# Substitutions in a minibinder against the sulfurtransferase subunit TusC

The target was sulfurtransferase complex subunit TusC from *Aliidiomarina*.

Target sequence: MITFIFSERPNHPTARHGLDMLLMAISLEQDASALYVGDGVWQLVEPVDGLDPLKKVALLNDVFDFENIFTTEASLINAGLSPKHLHLRVPVRVLSALEVDALINQNSRHTIHFGVDPHHLAGSS

Starting binder: MTRREVLAPIVQLMVILYKENGDDTGVSDEEILAMAMRALDYAGIEATEEEVIELYDEIFEEYYNQ

Backbone model:
């Protein structure tokens, strides 16, 4: 299984790039999961108004019946989001720390991160 | 984000897709590069082949060290 990890805010281009790549992988019938962490949890939240670069998130559910859409309680708390009052684009399963460990270390042959720390990578060359 | 940070996860996905599905097809490094260029075009990202080759070599090396 290929696990896509989304950690950037919705306005960052990497968010749309990762969504497009996830949709492509699913359309190629790849066994995939999507894990939204950190600022990435905002990619799952319906915008109030304006442009929506991530409106295609709904296609995961509406077109592909893709159910492997995950986040964590820690990510929701750090974003100031209550699991009780979430207005999400799609159904999302909240994973425990143990379930995240199993997803990454037992069920995923590969992990791909769409969301990199610029300071970590910008120092090379 | 640097261009490298933007391009790397897409190139990584292409390497994974073709290495995982290529056992029966014998997908070459040149074919993987072509597919990476098409995926970047699909995402609306302009990149040179030189940039993509450099990232492919780095990612391929890391892939085999896991």
């Amino acid at each position: 299984m290929i696990t896509f990890i989304f950690s950037e805010r919705p306005n960052h281009p990497t968010a749309r790039h990762g969504l497009d790549m996830l949709l492509m992988a699913i359309s190629l019938e790849q066994d995939a999961s999507a894990l939204y962490v950190g600022d990435g949890v905002w990619q799952l939240v319906e915008p109030v108004d304006g442009l929506d670069p991530l409106k295609k998130v709904a296609l995961l559910n509406d077109v592909f019946d893709f159910e492997n859409i995950f986040t964590t309680e820690a990510s929701l708390i750090n974003a100031g989001l209550s699991p009780k009052h979430l207005h999400l684009r799609v159904p999302v399963r909240v994973l425990s720390a143990l379930e995240v460990d199993a997803l990454i270390n037992q069920n995923s042959r590969h992990t791909i991160h769409f969301g990199v720390d610029p300071h970590h990578l910008a120092g090379s060359s | 984000m640097t261009r490298r940070e933007v391009l790397a996860p897409i190139v990584q996905l292409m390497v994974i897709l073709y290495k995982e599905n290529g056992d029966d097809t014998g997908v070459s490094d040149e074919e993987i590069l072509a597919m990476a260029m098409r995926a970047l075009d699909y995402a609306g990202i302009e990149a040179t082949e030189e940039e993509v080759i450099e990232l492919y070599d780095e990612i391929f090396e890391e892939y085999y060290n896991q």

All structures and binding effects were predicted by computation; none was measured.

## Glu5→Pro/Pro9→Lys

In the starting binder, the initial baseline, Glu5 had no steady target contact and Pro9 lay against target Phe114. Substituting both was predicted to be very harmful. No reliable pose emerged, perhaps because the new proline distorted the first helix or lysine suited the aromatic partner poorly.

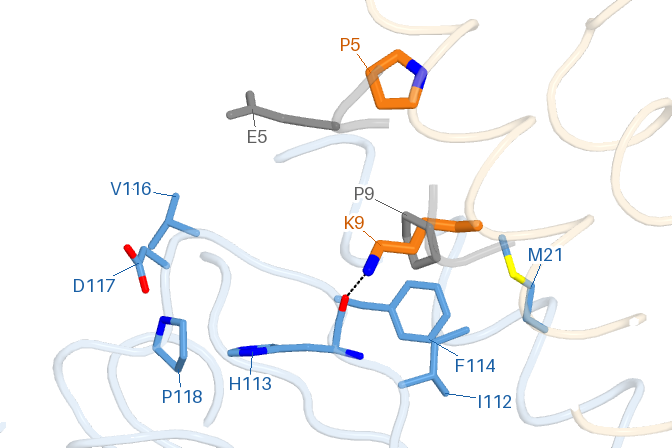
Glu5→Pro/Pro9→Lys near target Ile112 and Phe114, with old side chains gray, new ones orange and target residues blue. Here and below, any dashes link polar atoms that lie close in one sampled model; only those that persist from model to model count as bonds in the text.

## Pro9→Lys/Glu20→Gln

Lysine again replaced Pro9, now alongside a substitution of Glu20, which formed a salt bridge with target Arg109 and a hydrogen bond with His110. Predicted binding was greatly reduced. The binder could not be placed confidently; neutral glutamine cannot form a salt bridge, although Lys9 alone might have been responsible.

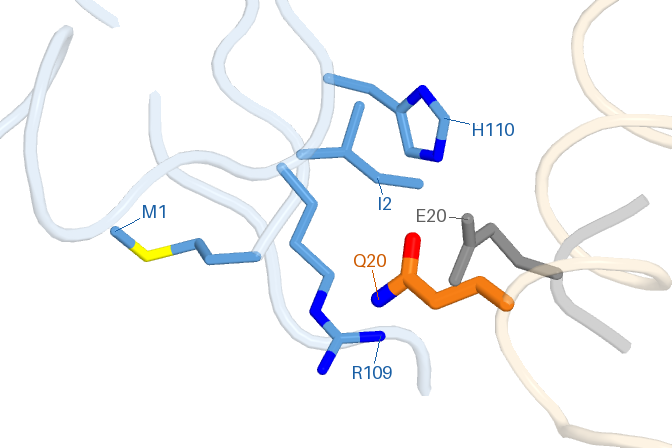
Glu20→Gln beside target Arg109 and His110.

## Asp23→Pro/Tyr42→Glu

Asp23 sat in a binder loop without steady target contact, while Tyr42, in the second helix, rested on target Asp20. The variant was a far better predicted binder and became the baseline.

Pro23 also lacked steady contact, and Glu42 only grazed target Pro13 and Arg16. The pose shifted, bringing binder Val27 onto target Met24 and Ala39 onto target His17, while binder Ile45 and Tyr63 lost contacts. Loop stiffening or an acid near Arg16 may have helped.

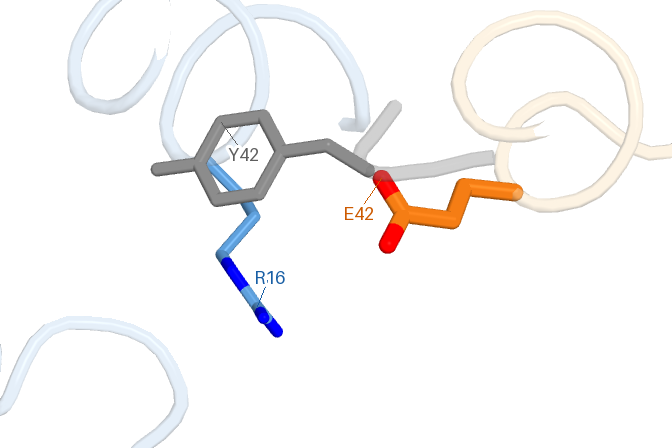
Tyr42→Glu near target Arg16, with the old binder overlaid on the new pose.

## Ile10→Asn/Glu42→Tyr

Binder Ile10 touched target His17 and Met21, and Glu42 lay at the edge of Arg16. This pair was predicted to destabilize the complex severely. Asn10 kept only His17, Tyr42 returned to target Asp20, and the pose shifted, undoing the Val27 and Ala39 contacts. A small polar residue probably covered Met21 poorly, though the reversion could also have mattered.

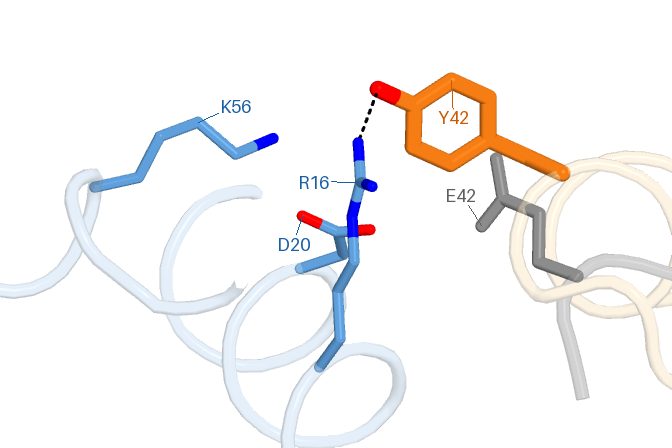
Glu42→Tyr near target Arg16 and Asp20, with the old binder overlaid on the new pose.

## Leu17→Gly/Met35→Arg

Binder Leu17 leaned on target Gln30, and Met35 on target Met24. By the score, the variant was far inferior. It had no dependable pose, plausibly because glycine removed packing and weakened the helix, or because arginine brought charge to a nonpolar patch.

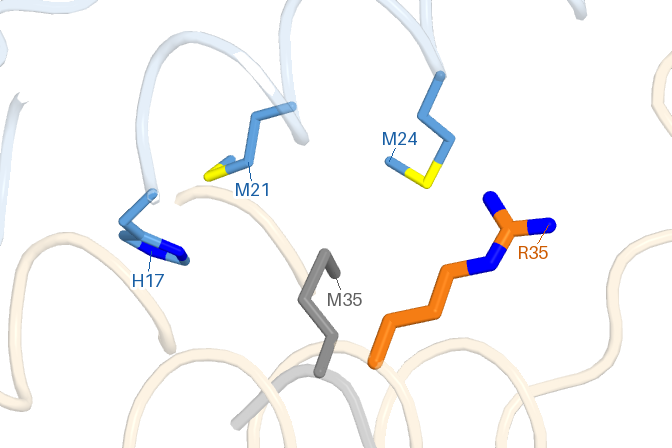
Met35→Arg near target Met21 and Met24, overlaid on the earlier pose.

## Gln12→Lys/Arg38→Gln

Binder Gln12 hydrogen-bonded to the backbone of target Thr111 and touched Ile112; Arg38 lay against target Arg16 and near Lys56, both also positive. Predicted binding was essentially unchanged, and the baseline was retained. Lys12 reproduced glutamine's contacts, while Gln38 scarcely reached Arg16. Any relief of repulsion may have been offset by lost packing.

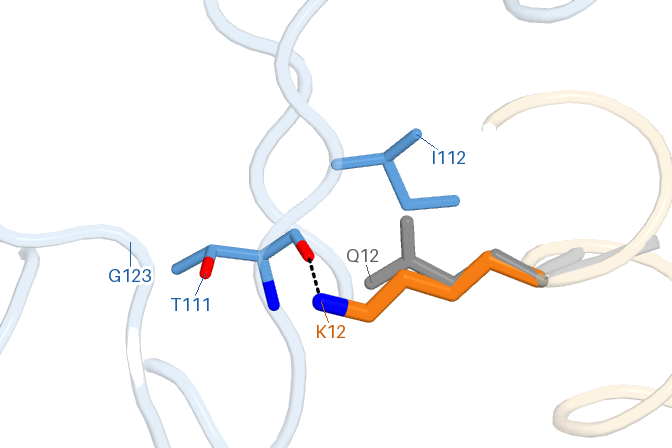
Gln12→Lys beside target Thr111 and Ile112.

## Pro9→Val/Gln12→Arg

In the baseline, Pro9 touched target Met21 and Phe114, and Gln12 held the Thr111 backbone. These substitutions gave a much poorer predicted binder. No convincing pose was found. Since position 12 had accepted a positive charge, suspicion fell more on Val9, although arginine's bulk remained a possible cause.

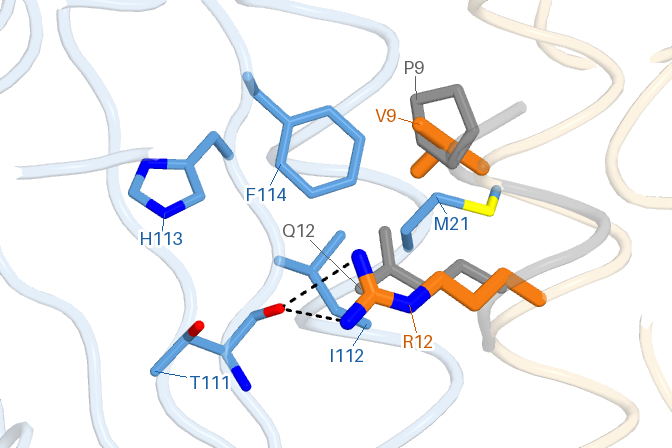
Pro9→Val/Gln12→Arg near target Met21, Thr111 and Phe114.

## Ile10→Trp/Glu42→Tyr

Tryptophan replaced Ile10 against target His17 and Met21, while Glu42, near target Arg16, again reverted. The combination was predicted to be strongly harmful. Trp10 left His17 for target Asp20, Met21 and Met24, and Tyr42 touched Arg16 and His17 and hydrogen-bonded to Asp20. These contacts did not explain the loss, though both tyrosine reversions had now fared badly.

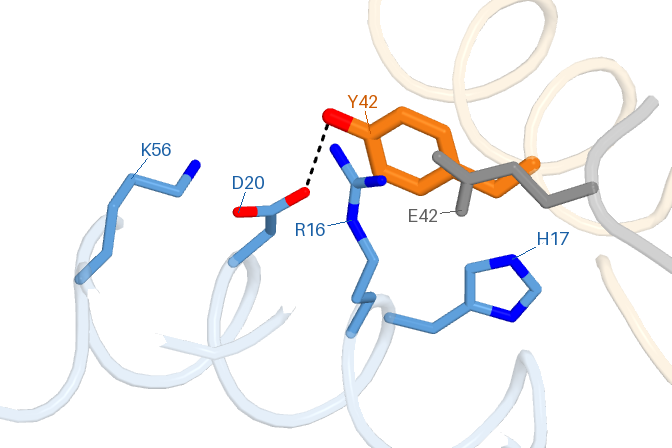
Glu42→Tyr among target Arg16, His17 and Asp20.

## Ile10→Phe/Glu20→His

This round altered Ile10, over target His17 and Met21, together with Glu20, the partner of target Arg109 and His110. A large reduction in predicted binding followed. The pose was unresolved: a rigid ring may have crowded position 10, and histidine lacked the negative charge for Arg109.

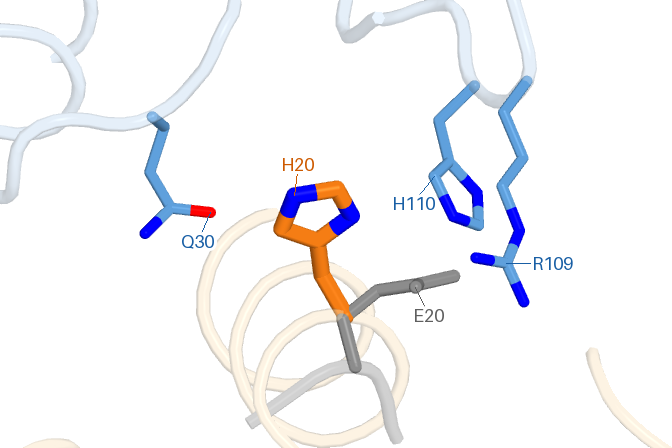
Glu20→His near target Arg109 and His110.

## Ile10→Met/Glu31→Gln

Ile10 was substituted at its site on target His17 and Met21, along with second-helix Glu31, which had no steady target contact. The pair was predicted to be helpful and was carried forward as the baseline.

Met10 kept both partners, and Gln31 remained uninvolved. Flexible, unbranched methionine may have fitted the site more comfortably, but removing the charge at position 31 could also have contributed.

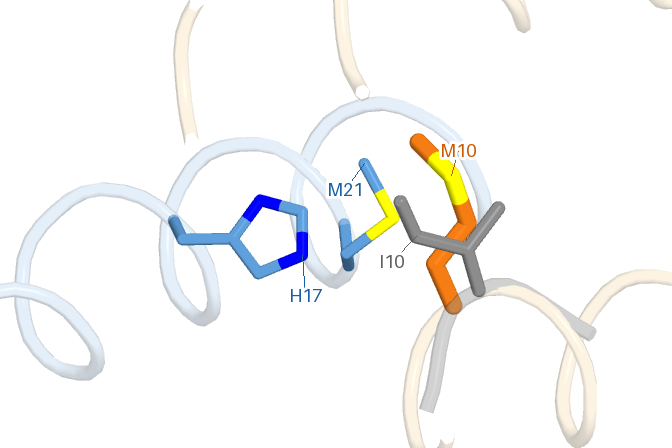
Ile10→Met against target His17 and Met21.

## Arg38→Tyr/Glu42→Met

Binder Arg38 and Glu42 both touched target Arg16, with Glu42 now forming a salt bridge. Replacing them was predicted to be harmless, though without gain, so the baseline stood. Tyr38 brushed target Arg16 and Asp20, and Met42 lay on Arg16 and His17. The salt bridge thus appeared dispensable, at least when the neighbouring repulsion was also removed.

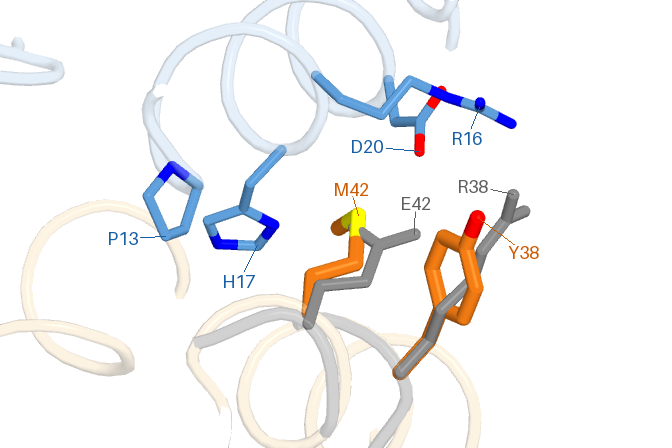
Arg38→Tyr/Glu42→Met near target Arg16, His17 and Asp20.

## Val6→Thr/Glu42→Arg

Binder Val6 made marginal contact with target His17, while Glu42 paired with target Arg16. The substitutions were predicted to destabilize the complex greatly. No trustworthy pose resulted. Arg42 would have added positive charge beside target Arg16 and binder Arg38, a likelier cause than the similarly sized Thr6.

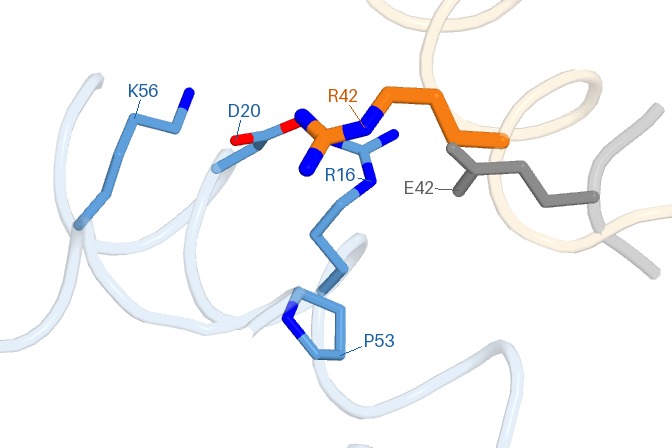
Glu42→Arg near target Arg16 and Lys56, overlaid on the earlier pose.

## Leu13→Ile/Leu17→Glu

Binder Leu13 nestled among target Phe4, Met21, Met24 and Ile112, with Leu17 against Gln30 a helical turn away. The result was far inferior by the score. Ile13 kept those partners and added target Ala25, while Glu17 touched target Leu28 and hydrogen-bonded to Gln30. However, binder Met10 left His17, Gln12 lost its backbone bond and Ile16 left Ile112, suggesting that altered branching or the new charge disturbed the helix's seating.

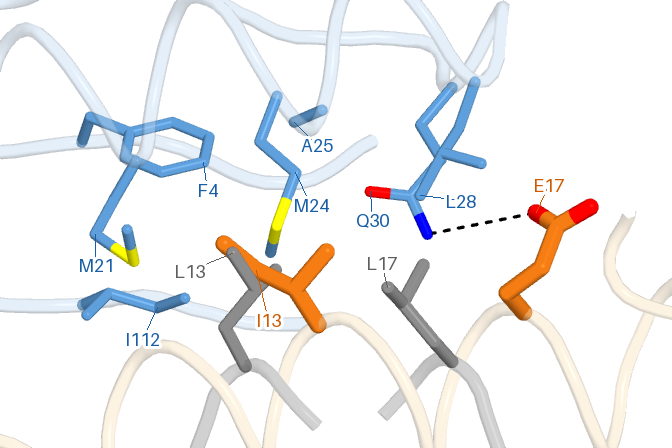
Leu13→Ile/Leu17→Glu near target Phe4, Met24, Leu28 and Gln30.

## Met1→Ile/Leu13→Phe

The binder's terminal Met1 rested on target His12 and Thr14, and Leu13 filled the hydrophobic site around target Phe4. Predicted binding was sharply reduced. Ile1 hardly reached its partners, Phe13 exchanged target Met21 for Ala25, and Glu42 no longer packed against Arg16. The site may have required leucine's shape as well as its hydrophobicity.

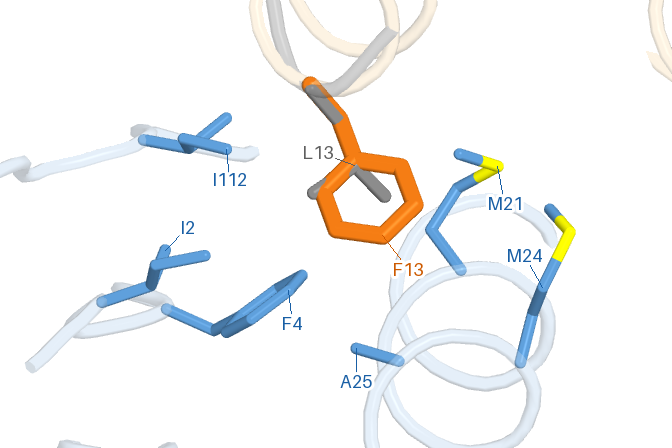
Leu13→Phe among target Phe4, Met21, Ala25 and Ile112.

## Pro9→Ala/Arg38→Ile

Binder Pro9 contacted target Phe114, and Arg38 contacted target Arg16. Their replacement yielded a far poorer predicted binder. Ala9 touched target Met21 instead, Ile38 had no steady partner, and the pose shifted, costing Gln12 its backbone bond and Leu13 its Met24 contact. As position 38 had tolerated other residues, losing proline seemed the likelier cause.

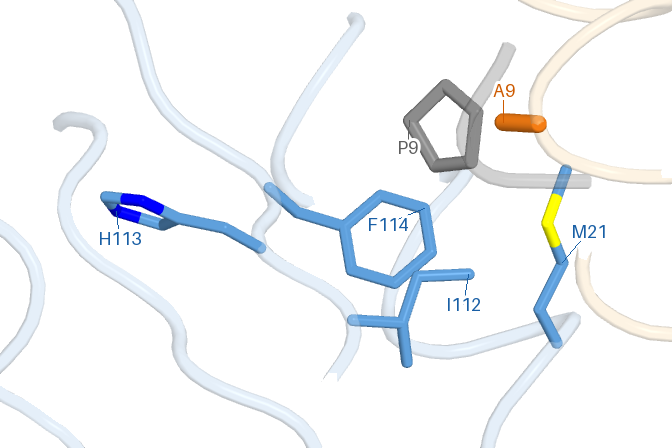
Pro9→Ala near target Met21 and Phe114.

## Pro9→Glu/Ile16→Gln

Pro9 lay on target Phe114, while binder Ile16 covered target Ile2, His110 and Ile112. These substitutions were predicted to be highly harmful. The complex could not be modelled confidently, probably because polar groups now faced largely nonpolar strand residues.

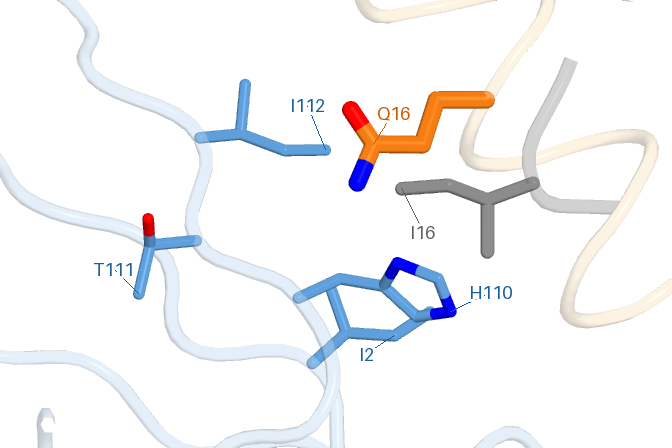
Ile16→Gln near target Ile2, His110 and Ile112, overlaid on the earlier pose.

## The final design and the target's preferences

The best design carried Ile10→Met/Asp23→Pro/Glu31→Gln/Tyr42→Glu. It was a far better predicted binder than the start, with a confidently modelled interface.

Final binder: MTRREVLAPMVQLMVILYKENGPDTGVSDEQILAMAMRALDEAGIEATEEEVIELYDEIFEEYYNQ

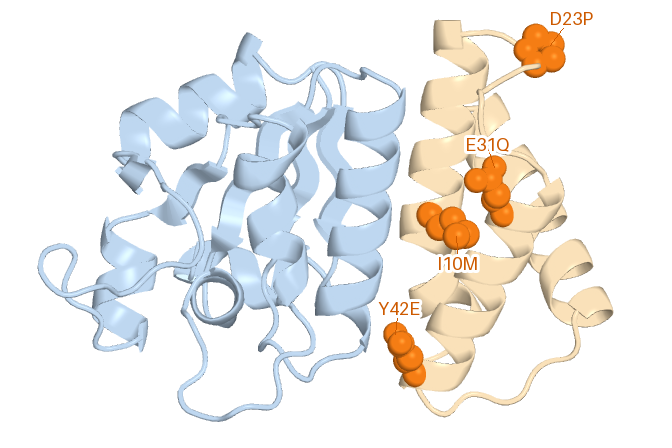
The final complex, with the target pale blue, the binder pale orange and substituted side chains as orange spheres.

Because substitutions came in pairs, individual preferences remained inferences. The predictions favored a nonpolar face on the binder's first helix: proline at 9 against target Phe114, flexible methionine at 10 over His17 and Met21, leucine at 13 in the Phe4 site, isoleucine at 16 on Ile2 and Ile112, and leucine at 17 beside Gln30. Alongside these, they favored a long hydrogen-bond donor at 12, glutamine or lysine, for the Thr111 backbone, and glutamate at 20 for Arg109 and His110.

Elsewhere in the binder, they favored proline at loop position 23, methionine at 35 against target Met24, and glutamate at 42 near target Arg16. Methionine also served at 42 when paired with Tyr38, and position 38 appeared comparatively permissive. The predictions argued against replacing Pro9 or Glu20, placing aromatic rings at 10 or 13, introducing polar or charged groups into the nonpolar face, and using tyrosine or arginine at 42.